# A minibinder for a putative pterin-4-alpha-carbinolamine dehydratase

A tryptophan projects from a helix beside an accessible β-strand on the putative pterin-4-alpha-carbinolamine dehydratase of *Vibrio cholerae* serotype O1, the target of this 91-residue minibinder. All structures and binding outcomes here are computed, and none has been tested by experiment.

Target sequence: MLDELRCEACSAGAIGLTSEEQQQLLSELDGWALIHRDGIAQLEKRYRFKNFKQAWAFSNQIAELAEQEFHNPAILLEWGNVTVTWWSHSIKGLHKNDFICAAKCDALT

Starting binder: MSLLERAARLAESAPDEIEALADGGGPLRVVARADLPSPDPSRPRTIEVELERDGDTATATITVRAPDADPLTIVIRMPADQLEDFLDAFR

The predicted pose of the binder on its target:
């Protein structure tokens, strides 16, 4: 299970995932989209909440997860929505860590 | 307290420019920076809070940086008329 794994160090020299590997890992997730933003592949999901308090609480949990795994996402917090985007800056694309952290985000809900 | 210790106590006690932006009589964009306490003292962290008002929308962008790590970025988008209430929650 992806959500049970730990993130690994990812240096600028790390080899990114092939398209086949990305699709295989994506198939293990629910509701995540593989997008490209400014030419960089990213993994993104929008979570809906009843109110801002719940969205805030989830955003805090994501920030704690990022600290534990030493891997950071972008978080967009709105009234009733949290959009979480994972990618690896050092390789300007997707690493297995991004899929691991995406799965851990789902495990928080 | 959290959401990064309430954006590092609103970037070290809310400079006057943040208050002016919230009141609508000041700049449309303010940036404040502070140290963020780290659970690991060997990995010092900084936090940057940017507040921007653009028409009916206000945005708070919180960026945390540490050595050898990707930044953590939290963007909070709100209606501009919610900005004072948002800042009160951080005070």
């Amino acid at each position: 299970m992806l959500d049970e794994l730990r993130c690994e160090a990812c240096s600028a020299g790390a080899i990114g995932l092939t398209s086949e590997e990305q699709q295989q890992l994506l198939s293990e997730l629910d509701g995540w989209a593989l997008i490209h933003r400014d030419g960089i592949a990213q993994l993104e999901k929008r979570y809906r909440f009843k109110n801002f308090k719940q969205a805030w609480a989830f955003s805090n949990q994501i920030a704690e997860l990022a600290e534990q795994e030493f891997h950071n996402p972008a978080i967009l917090l709105e009234w009733g929505n949290v959009t979480v985007t994972w990618w690896s800056h050092s390789i300007k694309g997707l690493h297995k860590n991004d899929f691991i952290c995406a799965a851990k985000c789902d495990a928080l809900t | 307290m959290s959401l990064l210790e309430r954006a590092a106590r609103l970037a070290e006690s809310a400079p006057d420019e943040i208050e002016a932006l919230a009141d609508g009589g000041g700049p449309l964009r303010v940036v404040a920076r502070a140290d963020l306490p780290s659970p690991d003292p060997s990995r010092p962290r900084t936090i940057e809070v940017e507040l921007e008002r653009d028409g009916d929308t206000a945005t708070a962008t919180i960026t945390v940086r540490a050595p050898d790590a990707d930044p953590l970025t939290i963007v909070i988008r709100m209606p501009a008329d919610q900005l004072e209430d948002f800042l009160d929650a951080f005070r």

The binder's fourth strand pairs with the backbone of target Ile75 and Leu77. Binder Leu3 and Phe90 rest against the target's tryptophan, Trp56, while binder loops reach target Glu67 and His89. Each variant mutates the baseline, the best binder so far.

## Leucine 4 to threonine

The model says this mutation probably weakens the interface. Leu4, in the binder's first helix, grazes target Asn60 and Ala63; the smaller threonine grazes only the former. Binder Asp70 also loses a hydrogen bond to target His89. The baseline stands.

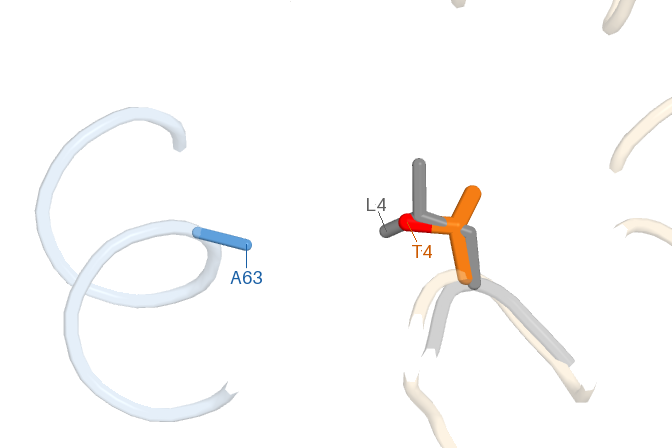
Leucine 4 to threonine near target Ala63, with the old side chain gray, the new one orange and the target blue. Only one of the repeated predictions is pictured each time, with dashes for its possible hydrogen bonds; the text follows the consensus of the predictions, so the two can differ.

## Phenylalanine 86 to leucine

The prediction for this mutation is an improvement. Phe86, in the binder's third helix, has no steady target contact, whereas leucine meets target Phe52, and binder Ala89 now reaches target Trp56. The smaller side chain may let the helix settle against both rings. This variant becomes the baseline.

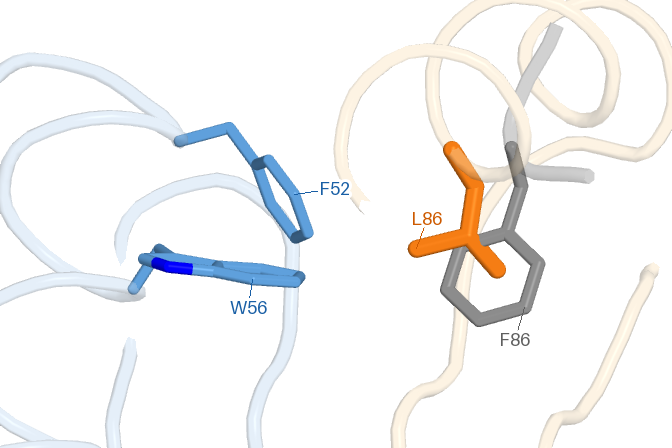
Phenylalanine 86 to leucine beside target Phe52 and Trp56.

## Glutamate 12 to alanine, glutamate 19 to arginine, threonine 73 to valine, aspartate 88 to alanine

This variant is predicted to bind slightly more tightly than the baseline. The three helical positions make no steady target contact before or after, and binder Val73 keeps the backbone bond to target Ile75. Packing against target Phe52 and Trp79 diminishes, so the contacts do not explain the gain. All four mutations are carried forward.

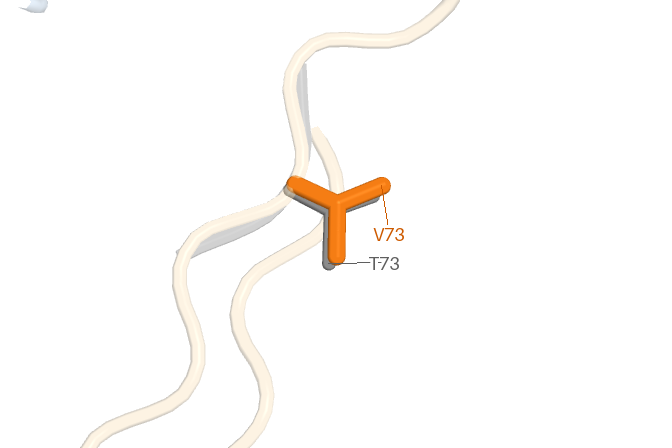
Threonine 73 to valine, with no target residue close enough to draw.

## Leucine 3 to tyrosine, valine 73 to leucine, arginine 77 to histidine, alanine 89 to leucine

Together, these mutations are predicted to be highly detrimental to binding. Binder Tyr3 hydrogen-bonds to target Glu67, abandoning target Trp56 and Asn60. Binder His77 replaces the salt bridge to target Glu78 with a hydrogen bond. Binder Met78 and Phe90 lose their aromatic partners, which may matter, but no single mutation can be blamed. The baseline stands.

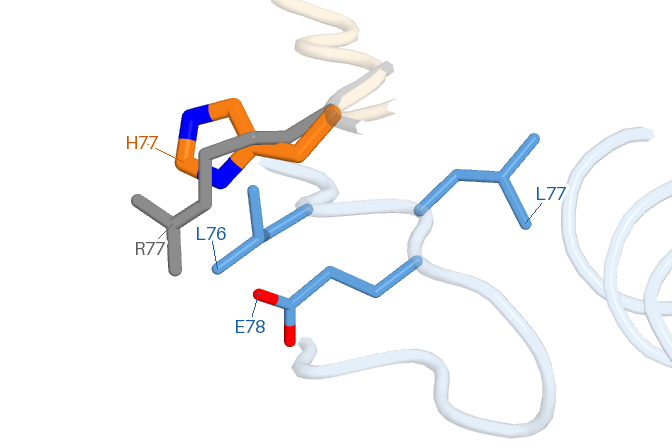
Arginine 77 to histidine beside target Leu76, Leu77 and Glu78.

## Arginine 43 to methionine, aspartate 70 to valine, leucine 72 to threonine, isoleucine 76 to valine

Once these mutations are introduced, predicted binding weakens. Binder Met43 loses touch with target Phe70, and binder Val70 forfeits the hydrogen bonds to target Asn72 and His89. Binder Thr72 trades packing against target Pro73 for a hydrogen bond, while binder Val76 keeps its partners. The losses may be cumulative, and the set is dropped.

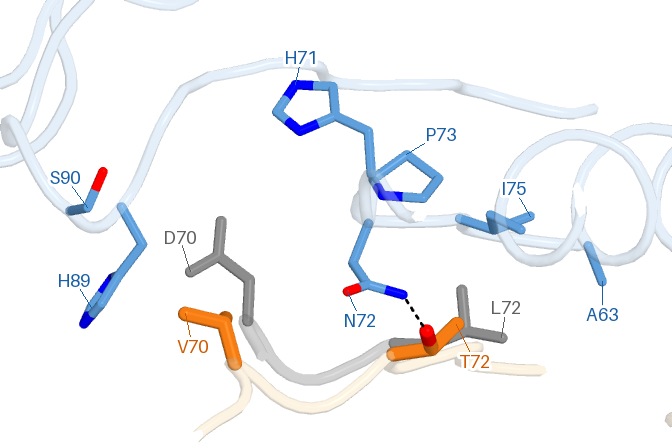
Aspartate 70 to valine and leucine 72 to threonine near target Asn72, Pro73 and His89.

## Leucine 4 to alanine, leucine 72 to isoleucine, valine 75 to threonine, alanine 89 to leucine

The model says these mutations greatly weaken the interface. The binder shifts, and its residue 72 leaves target Asn72 and Pro73 for target Glu67 and Phe70. Binder Thr75 loses both the backbone bond to target Leu77 and packing against target Leu76. Disturbed strand pairing is a plausible cause. The baseline stands.

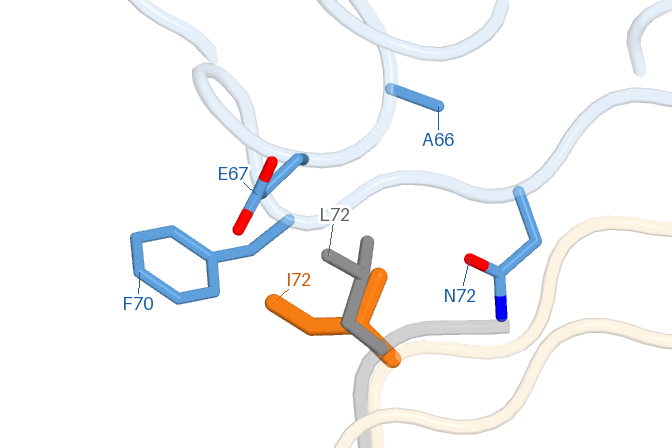
Leucine 72 to isoleucine near target Glu67, Phe70 and Asn72, with the old binder laid onto the new pose.

## Serine 2 to threonine

The prediction for this mutation is a wash. Binder Ser2, just ahead of the first helix, brushes target Asn60. Threonine, with its extra methyl group, makes fuller contact to no evident benefit, so serine stays.

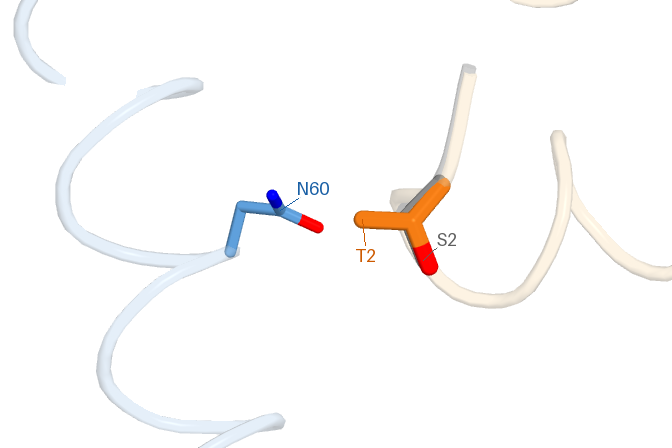
Serine 2 to threonine beside target Asn60.

## Proline 39 to asparagine

This variant is predicted to bind less tightly than the baseline. Binder Pro39 lies against target Glu67, but asparagine finds no steady partner, and binder Asp70 loses its hydrogen bonds to target His89. Proline's rigid ring may help hold its loop in place, and it is retained.

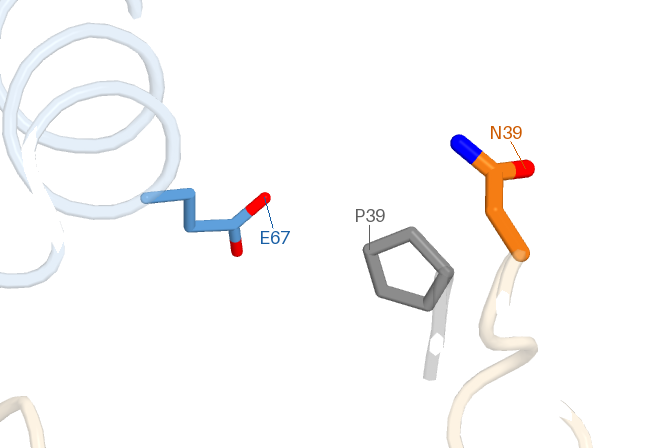
Proline 39 to asparagine near target Glu67.

## Leucine 4 to glutamine

This mutation is predicted to be detrimental to binding. Where leucine only skims the surface, glutamine contacts target Trp56, Ser59 and Asn60, hydrogen-bonding to the last. However, binder Leu3 loses its hold on target Trp56 and Asn60. The new bonds may not repay that loss and the cost of stripping water from an amide. Leucine stays.

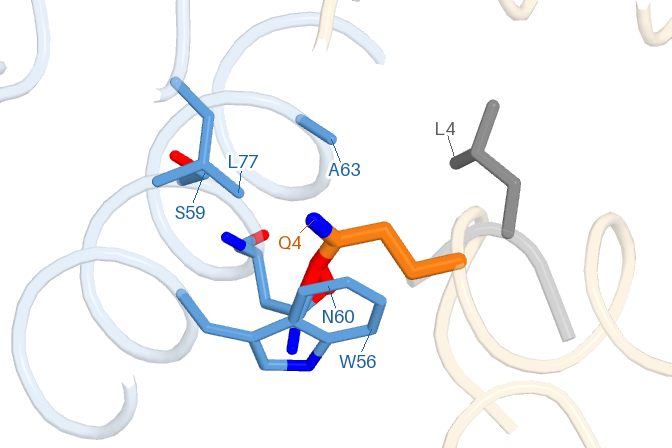
Leucine 4 to glutamine among target Trp56, Ser59 and Asn60.

## Aspartate 70 to phenylalanine

With this mutation, predicted binding becomes neither tighter nor weaker. The binder loop keeps its backbone bond to target Asn72, and the ring lies against target Trp87 and His89. Aromatic packing seems to offset the lost hydrogen bonds to that histidine. Aspartate stays.

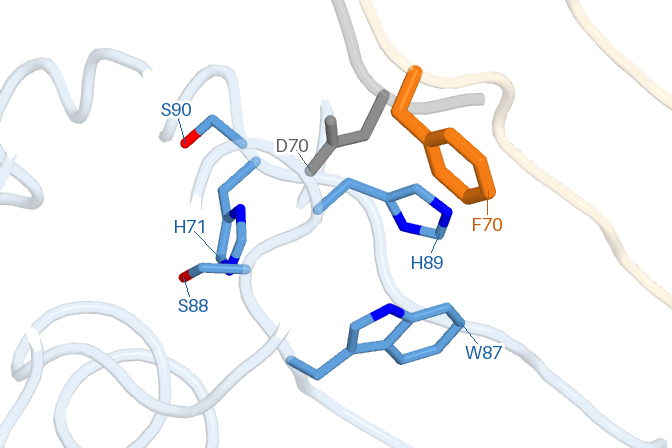
Aspartate 70 to phenylalanine beside target Trp87 and His89.

## Leucine 3 to methionine, leucine 4 to valine, proline 39 to aspartate, isoleucine 74 to valine

The model says this combination weakens the interface. The three hydrophobic replacements keep most of their contacts, but target Glu67 loses both its packing with binder residue 39 and its salt bridge with binder Arg45. The new aspartate may repel the glutamate, although its effect is not isolated. The baseline stands.

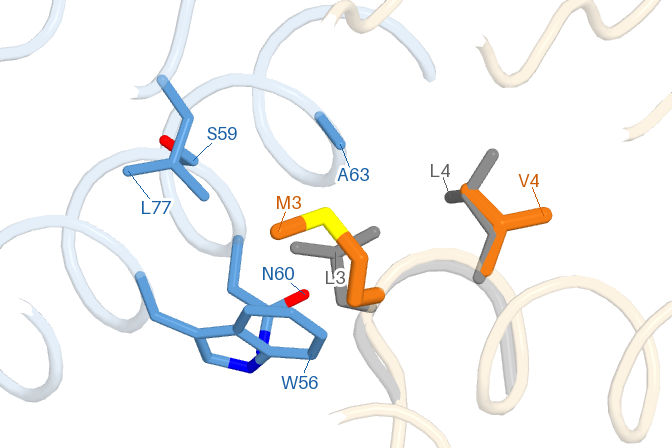
Leucine 3 to methionine and leucine 4 to valine near target Trp56, Asn60 and Ala63.

## Proline 39 to aspartate, glycine 55 to glutamate, isoleucine 74 to arginine, phenylalanine 90 to leucine

The prediction for these mutations is a severe impairment. No reliable binding arrangement emerges, so the new contacts are unknown. In the baseline, binder Pro39, Ile74 and Phe90 meet target Glu67, Ile75 and Trp56, respectively. A charged arginine at a hydrophobic strand position is one possible cause. None is kept.

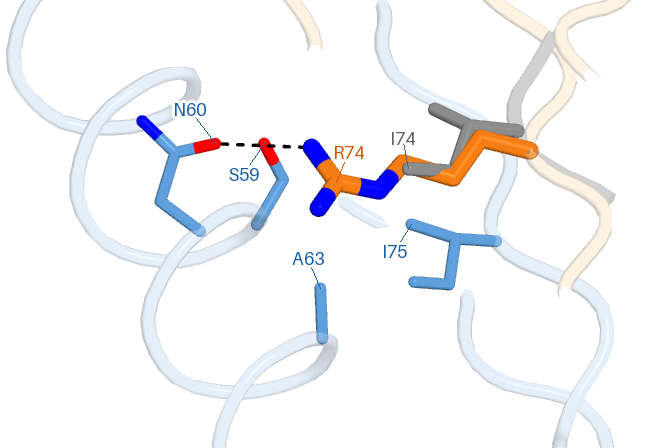
Isoleucine 74 to arginine, shown with target Ser59, Ala63 and Ile75.

## Arginine 77 to lysine

This variant is predicted to bind about as tightly as the baseline. Lysine keeps the backbone bond to target Leu77 and contact with target Leu76, but loses the salt bridge to target Glu78. That bridge appears dispensable, though a new backbone bond between binder Val73 and target Pro73 may compensate. Arginine stays.

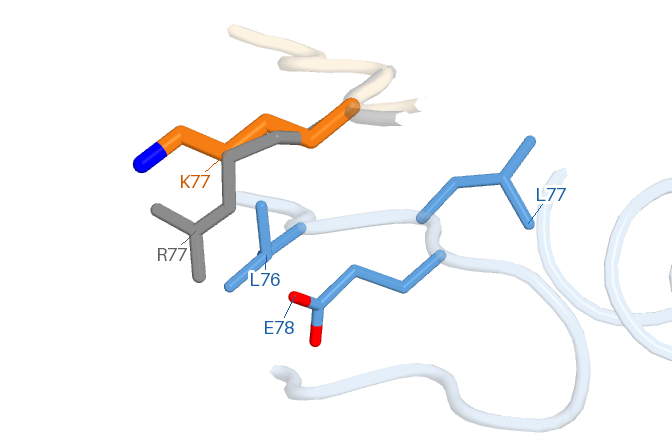
Arginine 77 to lysine beside target Leu76, Leu77 and Glu78.

## Alanine 14 to phenylalanine

This mutation is predicted to be beneficial for binding. Neither side chain at this loop position contacts the target steadily, so the effect is presumably indirect. Binder Leu4 takes over from Leu3 against target Trp56, and binder Ser2 hydrogen-bonds to target Asn60. Similar changes occur in poorer variants, so they do not fully explain the gain. This variant becomes the baseline.

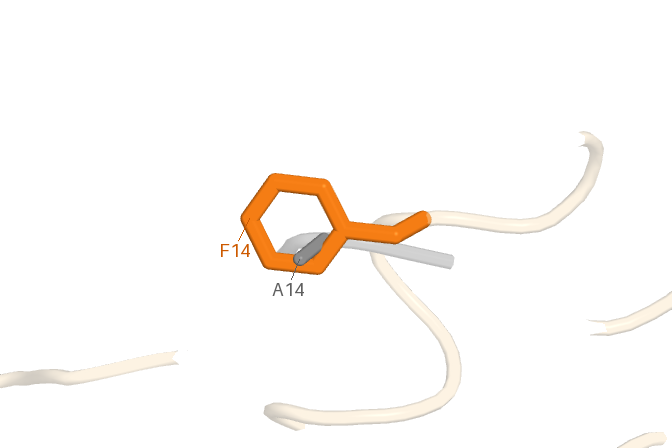
Alanine 14 to phenylalanine, with no target residue near enough to show.

## Aspartate 70 to glycine, isoleucine 74 to methionine, isoleucine 76 to valine, leucine 86 to phenylalanine

Once these mutations are introduced, the binder is expected to hold more weakly. Binder Gly70 keeps its backbone bond but has no side chain to lay against target His89. Binder Met74 adds contact with target Ser59, while binder Val76 and Phe86 keep their partners. Undoing the earlier gain at position 86 may contribute. The baseline stands.

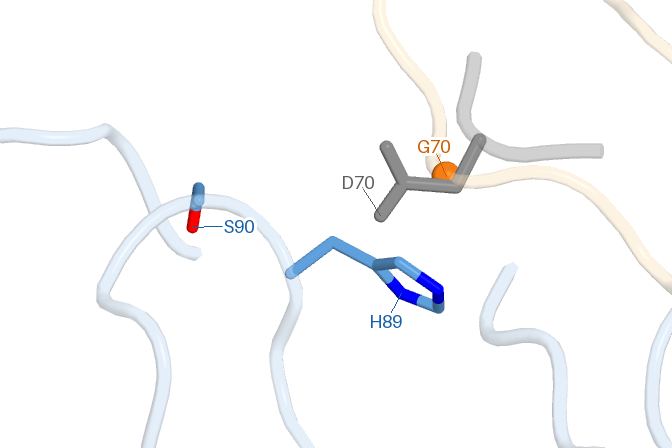
Aspartate 70 to glycine near target His89 and Ser90.

## Leucine 4 to alanine, alanine 22 to glycine, proline 39 to aspartate, phenylalanine 90 to leucine

The model says these mutations sharply weaken the interface. Binder Ala4 and Leu90 still meet target Trp56, though with smaller side chains, and binder residues 2 and 4 release target Asn60. Binder Asp39 loses proline's light contact with target Glu67, and glycine may loosen the second helix. Their effects cannot be separated, and all are dropped.

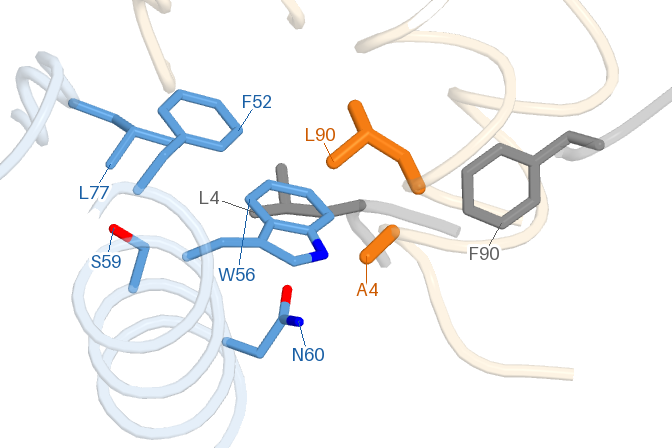
Leucine 4 to alanine and phenylalanine 90 to leucine near target Phe52, Trp56 and Asn60.

## Proline 71 to serine, isoleucine 74 to threonine, valine 75 to tryptophan, leucine 86 to phenylalanine

The prediction for this set is an impairment. Binder Trp75 preserves strand pairing and adds contact with target Ala74, while the other three positions change partners little. Binder Leu4 loses its backbone bond to target Asn60. The cause is unclear, though a polar threonine against target Ile75 or the restored phenylalanine could contribute. The baseline stands.

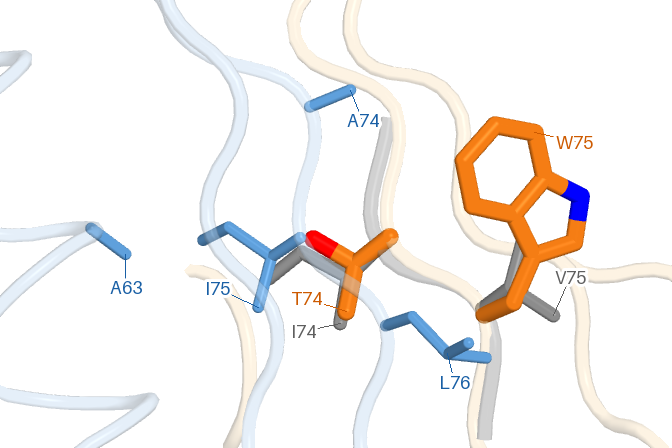
Valine 75 to tryptophan and isoleucine 74 to threonine beside target Ala74, Ile75 and Leu76.

## Isoleucine 74 to methionine

This variant is predicted to bind less tightly than the baseline. Methionine keeps the contact with target Ile75 and adds target Ser59, so lost contacts are not the explanation. Isoleucine's branched, less flexible shape may suit the strand better, and it stays.

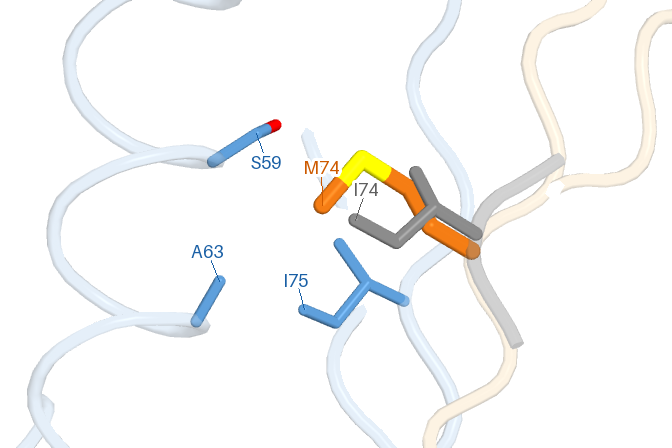
Isoleucine 74 to methionine among target Ser59, Ala63 and Ile75.

## What the target wants from a binder

The best design is the alanine 14 to phenylalanine variant, which also inherits Ala12, Arg19, Val73, Leu86 and Ala88. Its interface is confidently modelled, and its predicted binding is far better than the starting binder's.

Final binder: MSLLERAARLAASFPDEIRALADGGGPLRVVARADLPSPDPSRPRTIEVELERDGDTATATITVRAPDADPLVIVIRMPADQLEDLLAAFR

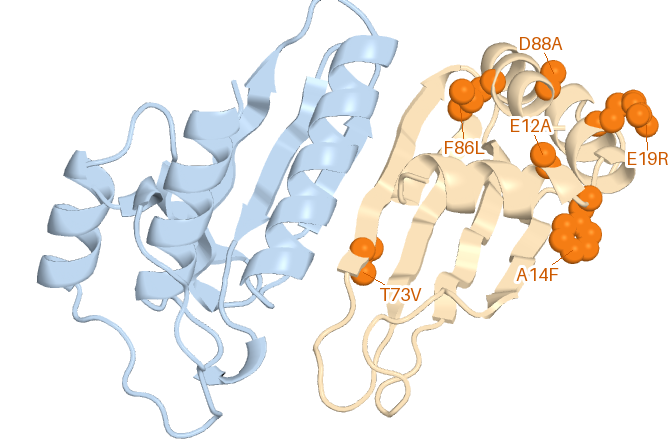
The final complex, with the target pale blue, the binder pale orange and side chains that differ from the start as orange spheres.

The predictions favor a binder strand whose residues 73, 75 and 77 pair with the backbone of target Ile75 and Leu77. Hydrophobic binder residues Leu72, Ile74, Ile76 and Met78 support it, with isoleucine preferred at 74. Binder Leu4, Leu86 and Phe90 cover the aromatic patch of target Phe52 and Trp56, and leucine outperforms phenylalanine at 86. Near target Glu67, the best design keeps its own Pro39 and the Arg45 salt bridge, while its Phe14 helps without direct contact.

Binder position 2 tolerates threonine, 70 phenylalanine and 77 lysine. The predictions disfavor polar residues at binder position 4 and replacement of Pro39, along with combinations that disturb strand pairing or shrink the side chains around target Trp56. Added contacts alone do not ensure better predicted binding.